# Designing a minibinder against a Chitinophagaceae nucleotidyltransferase

The target is a nucleotidyltransferase from Chitinophagaceae, possibly a single domain of the full protein.

Target sequence: MDIEHPEFLNFLRCAKENKLRYLCIGGYAVNYYGFHRMTEDLDVWIAPTNQNKDCFFNTMLCMGYTESEFEDIKKEDFTTYFMCSLGGRPNVIDVLTILHHSLNFDEAEKNMTIHSLNNSIELKMVSYELLKETKLSSHRPKDLWDISQLEKLRNNR

The starting binder, 85 residues long: MRSLSEITPEDEEFVIRQLLENRPELPVAGSRNPPNPSFDARFFPRASIERVIEIIKDALRRLGIDPSDLPPLVISSYVKRFLRQ

The site spans a target strand running through Met83 to Ser85, its neighboring loops and helices, and the acidic residues Asp41, Asp43 and Asp94. The binder meets it mainly with a long loop and its third helix. All structures and outcomes here are computed, so every statement about binding is a prediction from a modeled interface. Each variant is built on the running best and compared with it.

## R46E

Binder Arg46, in the second helix, hydrogen-bonds to target Thr80, to the backbone of target Tyr81 and, through its own backbone, to target Glu76. What happens when its charge is reversed?

Predicted affinity rises, and R46E becomes the running best. Glu46 keeps only the backbone bond and sits near the like charge of target Glu76, so its own contacts do not explain the gain. The benefit may come from the long loop, where binder Ser31, Arg32 and Phe39 make new hydrogen bonds.

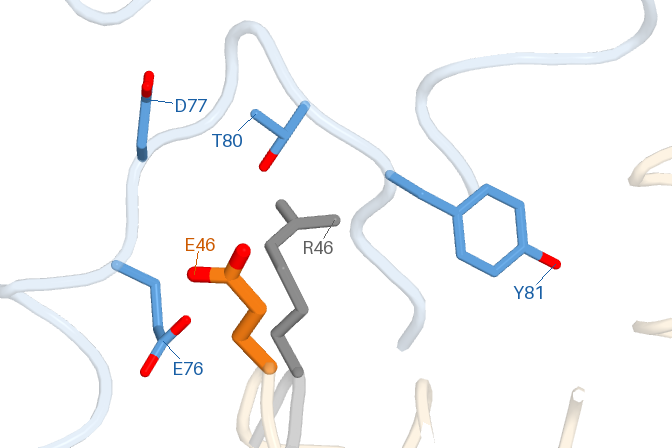
R46E beside target Glu76, Asp77, Thr80 and Tyr81, with the old side chain gray, the new one orange and target residues blue. Only one of the repeated predictions is pictured each time, with dashes for its possible hydrogen bonds; the text goes by what most predictions agree on, which may be fewer bonds.

## L73Q

Binder Leu73, in the third helix, only grazes target Ile25, Leu96, Leu99 and Thr134. How does glutamine fare here?

The predicted effect is strongly negative, and the running best stands. The variant cannot be placed reliably on the target. A polar amide probably suits these mostly hydrophobic surroundings poorly, even though leucine's contacts are light.

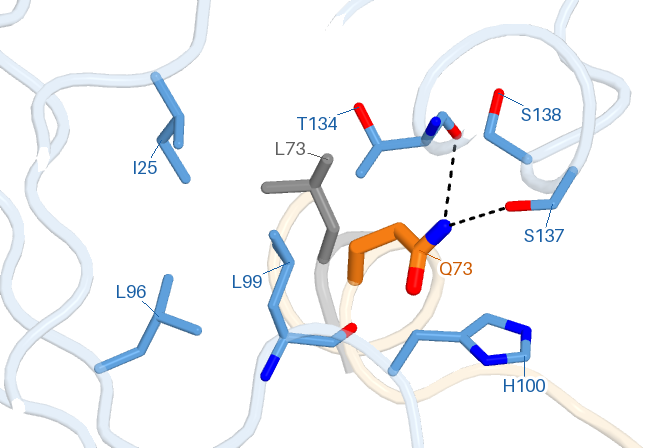
L73Q near target Ile25, Leu96, Leu99 and Thr134.

## F39W, I49K and P71G

Binder Phe39 nestles among target residues including Glu7, Phe8, Leu86 and Ile93. Binder Ile49 rests on target Tyr81, and binder Pro71 on target His100. What do these substitutions do together?

The calculation heavily disfavors them, and none is kept. No dependable pose emerges. Tryptophan's bulk, lysine's charge or glycine's flexibility could each be responsible.

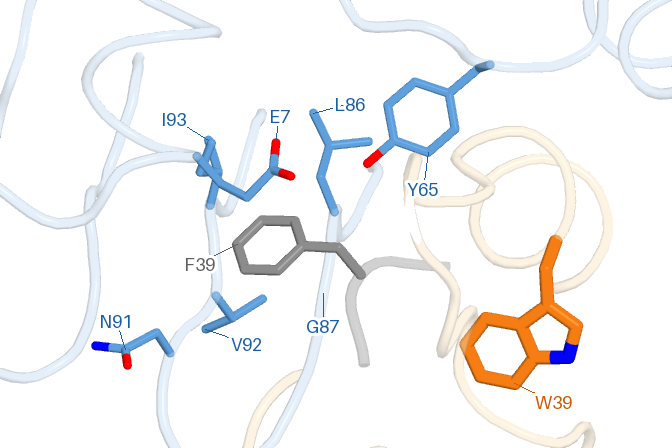
F39W near target Glu7, Tyr65, Leu86 and Ile93, with the variant laid onto the earlier design's pose.

## D40L, F44W and K80A

Binder Asp40 and Phe44 make backbone hydrogen bonds with target Gly87 and Met83, respectively. Binder Lys80 forms salt bridges with target Asp41, Asp43 and Asp94. What follows when all three change?

Predicted affinity falls sharply, leaving the running best in place. The binder's position becomes uncertain. Removing the positive charge from the aspartate cluster is a plausible cause, though K80A is not tested alone.

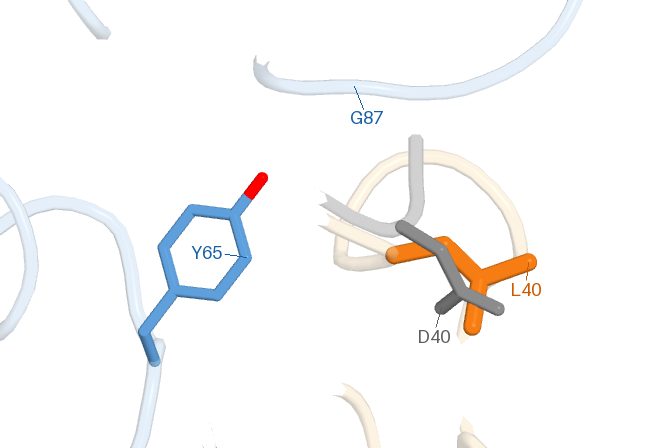
D40L beside target Tyr65 and Gly87.

## R32K, E46K and K80R

Binder Arg32 pairs with target Glu7, bonds to the backbone of target Met63 and lies against target Tyr65. Binder Glu46 has its backbone bond to target Glu76, and binder Lys80 engages the aspartates. How does this set of basic replacements compare?

It underperforms in silico and is dropped. Arg80 keeps the salt bridges and Lys46 adds a bond to target Thr80, but Lys32 merely brushes target Glu69. Binder Ser31 and Asn33 also lose backbone bonds, suggesting that a loosened loop is the cost.

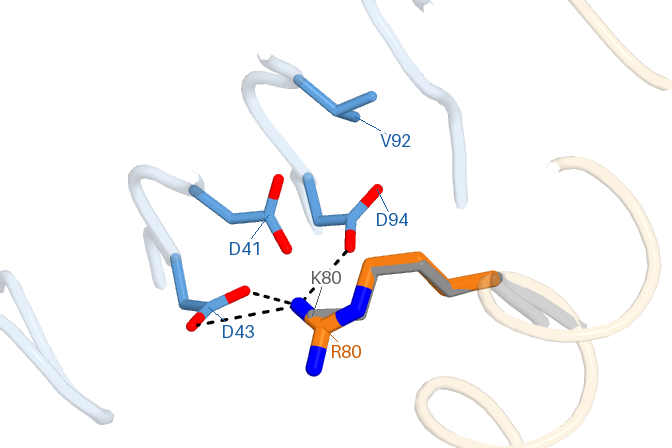
K80R facing target Asp41, Asp43, Val92 and Asp94.

## S31K

Binder Ser31, in the long loop, hydrogen-bonds to target Thr66 and Glu69. What difference does lysine make?

Predicted affinity is essentially unchanged, so the running best stays. Lys31 keeps the backbone bonds to target Thr66 and leans against target Glu69 without forming a salt bridge. The new packing may roughly offset the lost hydrogen bonds to that glutamate.

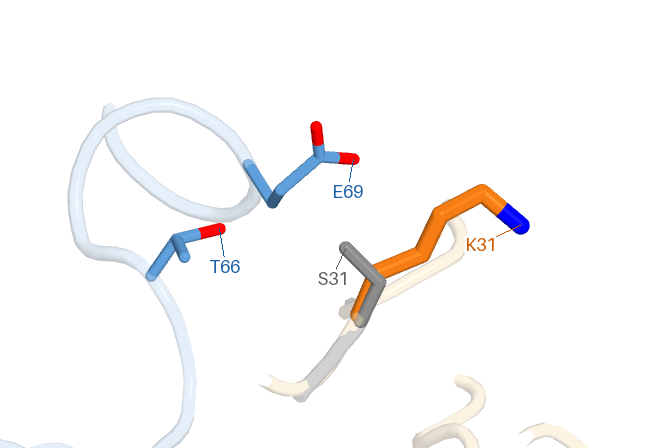
S31K beside target Thr66 and Glu69.

## I7M, P45I and E46K

Binder Ile7 lightly touches target Pro141, binder Pro45 skims target Ile73 and Glu76, and binder Glu46 bonds to that same glutamate. How does the design respond to replacing them?

It falls far behind in silico and is set aside. No trustworthy pose is found, which such light contacts do not explain. Losing proline's rigidity just before the second helix is one possibility.

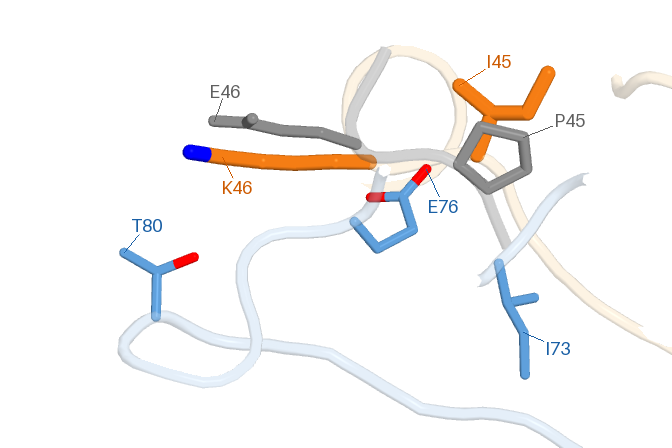
E46K and P45I near target Ile73, Glu76 and Thr80.

## L4Y, K80Q and R84K

Binder Leu4 grazes target Ser138 and His139. Binder Lys80 pairs with the aspartates, while binder Arg84 pairs with target Asp41 and contacts target Arg89. What is the combined effect?

The predicted effect is large and negative, and nothing is carried forward. The model cannot settle on a placement. As with K80A, position 80 loses its charge, a likely contributor that cannot be separated from the other substitutions.

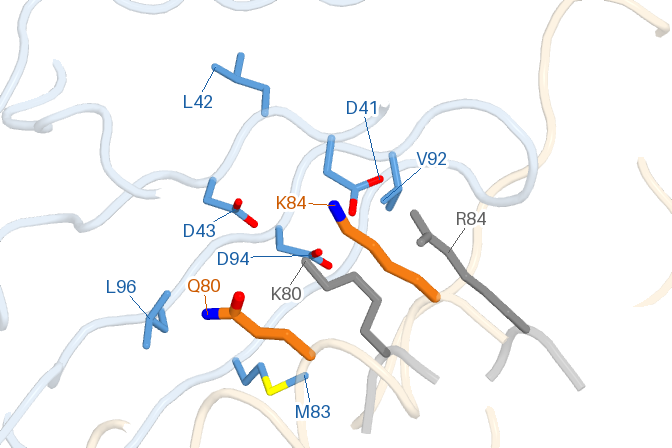
K80Q and R84K near target Asp41, Asp43 and Asp94, with the variant laid onto the earlier design's pose.

## L4E, A29Q and D40E

Binder Leu4 has only faint contact with target Ser138 and His139, as does binder Ala29 with target Glu69. Binder Asp40 bonds backbone to backbone with target Gly87. Where does this combination land?

It is strongly disfavored by the calculation, and the running best remains R46E. The complex has no reliable pose, and the earlier contacts offer no clear reason why.

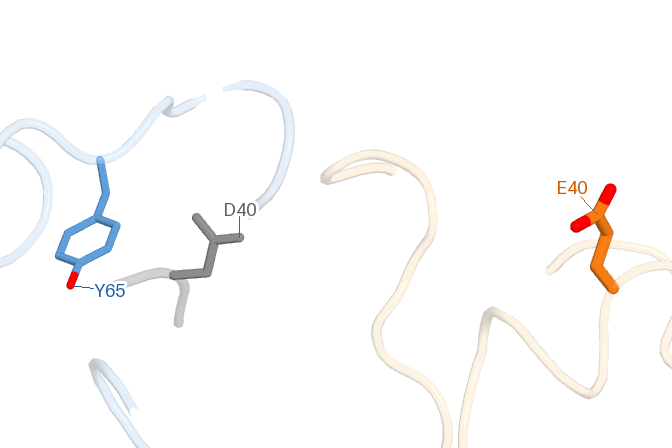
D40E near target Tyr65, with the variant laid onto the earlier design's pose.

## F39R and L73I

Binder Phe39 lies among target Glu7, Phe8, Leu86 and their neighbors, while binder Leu73 sits loosely by target Leu99. What comes of arginine at the first position and isoleucine at the second?

Predicted affinity rises, and both substitutions enter the running best. Arg39 trades the ring's packing for a salt bridge with target Glu7 and a bond to the backbone of target Met63. Ile73 presses against target Leu99 and Ser138 and gains a backbone bond with Leu99. Either change could outweigh the backbone bonds that binder Ser31 loses.

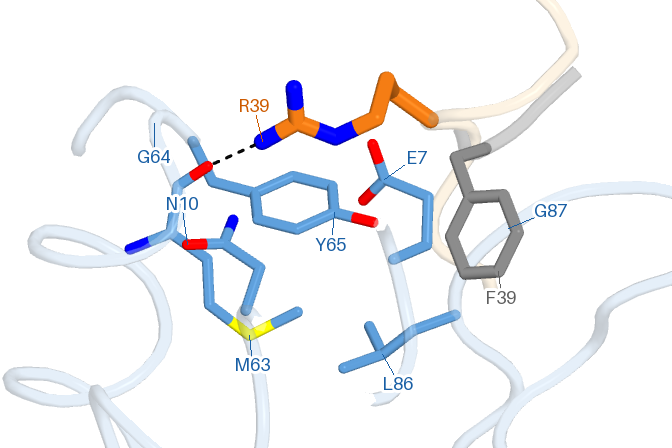
F39R among target Glu7, Met63, Gly64, Tyr65 and Leu86.

## S31N, A41I and E46R

Binder Ser31 now has no steady target contact, binder Ala41 touches target Tyr65, and binder Glu46 rests against target Tyr81. What happens with larger side chains at all three?

The variant outperforms in silico and takes over as the running best. Ile41 reaches target Met60, Tyr65, Phe70 and Leu86, plausibly filling hydrophobic space that alanine leaves open. Asn31 hydrogen-bonds to target Glu69, and the restored Arg46 forms a salt bridge with target Asp77. The credit cannot be divided among them.

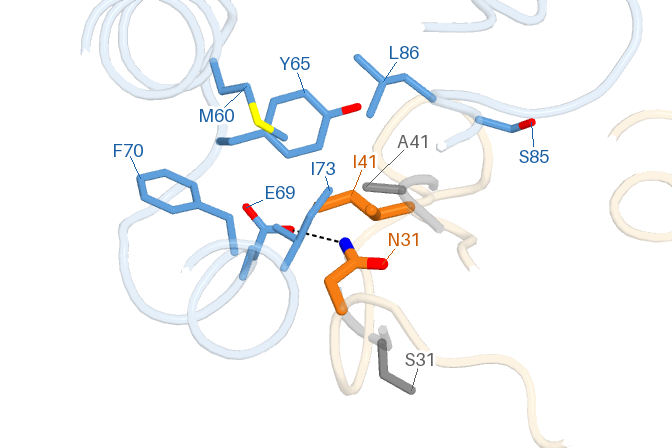
A41I and S31N near target Met60, Tyr65, Glu69, Phe70 and Leu86.

## E12F

Binder Glu12, in the first helix, forms a salt bridge with target Arg140 in the running best. How does an aromatic ring compare?

Predicted affinity drops steeply, so Glu12 stays. Phe12 lies against target His139, but the salt bridge is gone, as are contacts from binder Ser5, Arg42 and Pro71. Losing the charge pair or accommodating the ring probably shifts the binder.

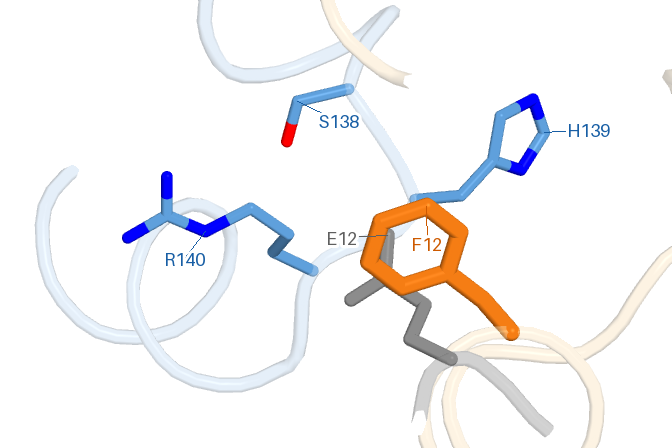
E12F near target Ser138, His139 and Arg140, with the old binder laid onto the new pose.

## D40A, I73L and L83F

Binder Asp40 and Ile73 make backbone bonds with target Gly87 and Leu99, respectively, and Ile73 also touches target Ser138. Binder Leu83 only just reaches target Ser85. What do these substitutions bring?

The predicted effect is positive, and all three join the running best. Both backbone bonds survive, Leu73 contacts target Leu99 and Thr134, and Phe83 settles against target Ser85. The ring's added packing may help, as may shedding a negative charge near an acidic surface, but neither is isolated.

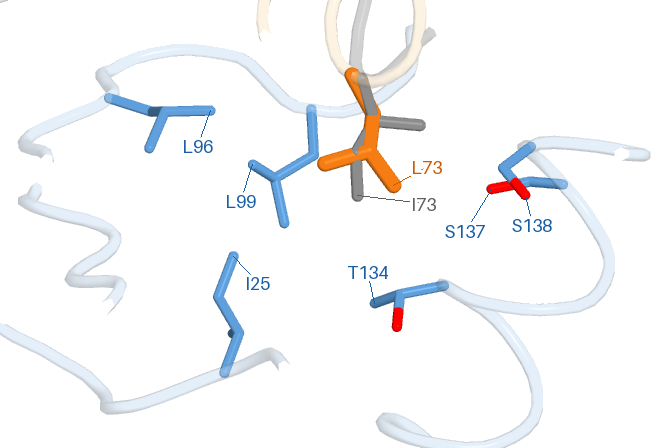
I73L among target Ile25, Leu96, Leu99, Thr134 and Ser138.

## R39V, I49L and S76L

Binder Arg39 now pairs with target Glu69 and bonds to the backbone of target Gly64. Binder Ile49 rests on target Tyr81, to which binder Ser76 hydrogen-bonds. How do aliphatic replacements perform?

They underperform by a wide margin in silico and are discarded. Val39 stays against target Tyr65 but has no salt bridge, and Leu76 exchanges its hydrogen bond for contact with target Met83. Leu49 still touches target Tyr81. The lost polar interactions, including binder Leu73's backbone bond, probably outweigh the new packing.

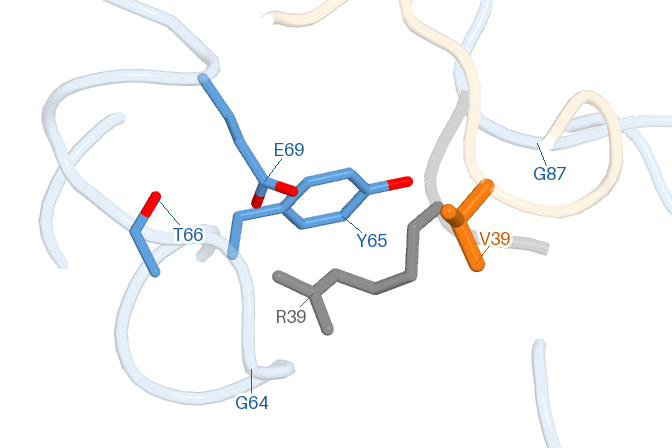
R39V near target Gly64, Tyr65 and Glu69.

## L4T and S76N

Binder Leu4 now lies against target His139, while binder Ser76 bonds to target Tyr81 and touches target Leu96. What do threonine and asparagine do here?

The calculation disfavors the pair, and the running best holds. Asn76 preserves the hydrogen bond, but Thr4 has no steady contact. The lost packing at position 4 may be the cause, though asparagine could also be too large for its spot.

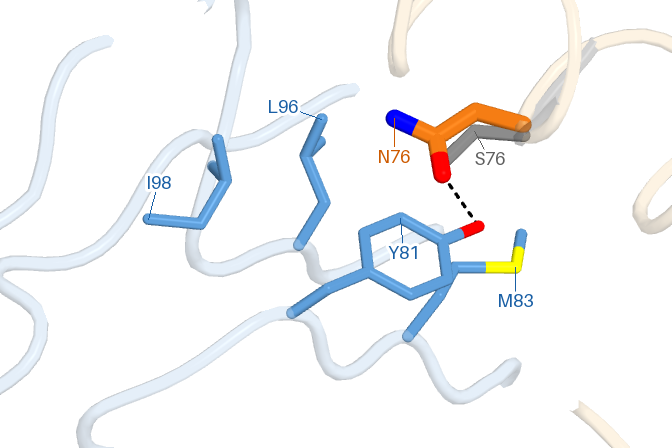
S76N beside target Tyr81, Met83, Leu96 and Ile98.

## F43I

Binder Phe43, in the long loop, sits among target Asp72, Ile73, Glu76, Phe82 and Cys84. What happens when isoleucine takes its place?

The predicted effect is sharply negative, so Phe43 is retained. Ile43 loses touch with target Glu76 and Cys84, and binder Ile41 slips off target Phe70, although binder Phe44 gains contacts. Hydrophobicity alone seems insufficient, and the pocket probably needs the ring's size and shape.

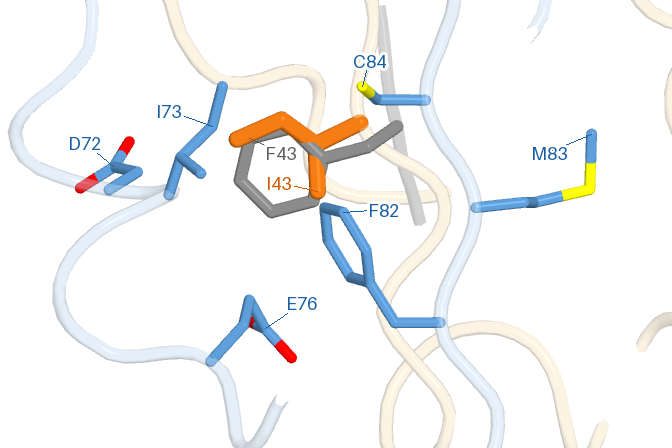
F43I among target Asp72, Ile73, Glu76, Phe82 and Cys84.

## R42F, F43A and P72M

Binder Arg42 bonds to the backbones of target Ser85 and Gly87, and binder Phe43 occupies its pocket. Binder Pro72 lies against target Tyr81, Ile98 and Leu99. How does this variant fare?

Predicted affinity falls a long way, and the substitutions are not kept. Phe42 loses the bond to target Gly87, and Ala43 touches only target Ile73 and Phe82, while Met72 extends to target Met83. Given F43I, the underfilled pocket is a likely contributor.

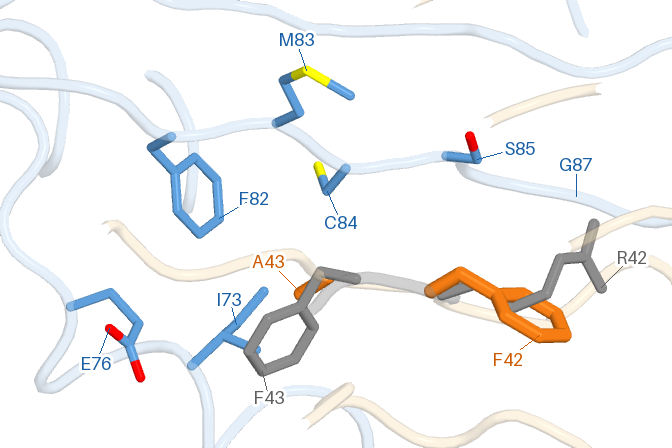
F43A and R42F near target Ile73, Phe82, Cys84, Ser85 and Gly87.

## What this target wants from a binder

The overall best is the variant that adds D40A, I73L and L83F. It differs from the start by S31N, F39R, D40A, A41I and L83F, with positions 46 and 73 back at their original residues. Its predicted affinity is far higher than the start's, and its interface is modeled with confidence.

Final sequence: MRSLSEITPEDEEFVIRQLLENRPELPVAGNRNPPNPSRAIRFFPRASIERVIEIIKDALRRLGIDPSDLPPLVISSYVKRFFRQ

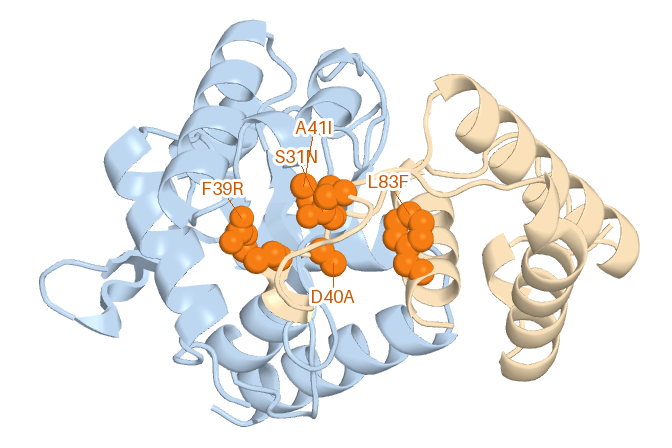
The whole final complex, with the target pale blue, the binder pale orange and side chains that differ from the start as orange spheres.

The predictions favor a binder loop that makes backbone hydrogen bonds with target Ser85, Gly87 and Gly88 and supplies well-fitted hydrophobic side chains. Phenylalanine at binder position 43 has direct support from a single substitution. Ile41, against target Met60, Tyr65, Phe70 and Leu86, is favored as part of a group, as are Arg39 and Asn31 facing target Glu69.

In the binder's third helix, the predictions favor leucine or isoleucine at 73 beside target Leu99, a small hydrogen-bonding serine at 76, and Phe83 over target Ser85. Binder Lys80 and Arg84 match the target's aspartate cluster, although their importance is inferred only from combined substitutions. Position 46 shows no consistent charge preference.

The clearest things to avoid, by these calculations, are glutamine at binder position 73, a smaller side chain at 43, and phenylalanine in place of Glu12. Neutralizing binder Lys80 also looks risky, since both variants that do so lose any reliable pose.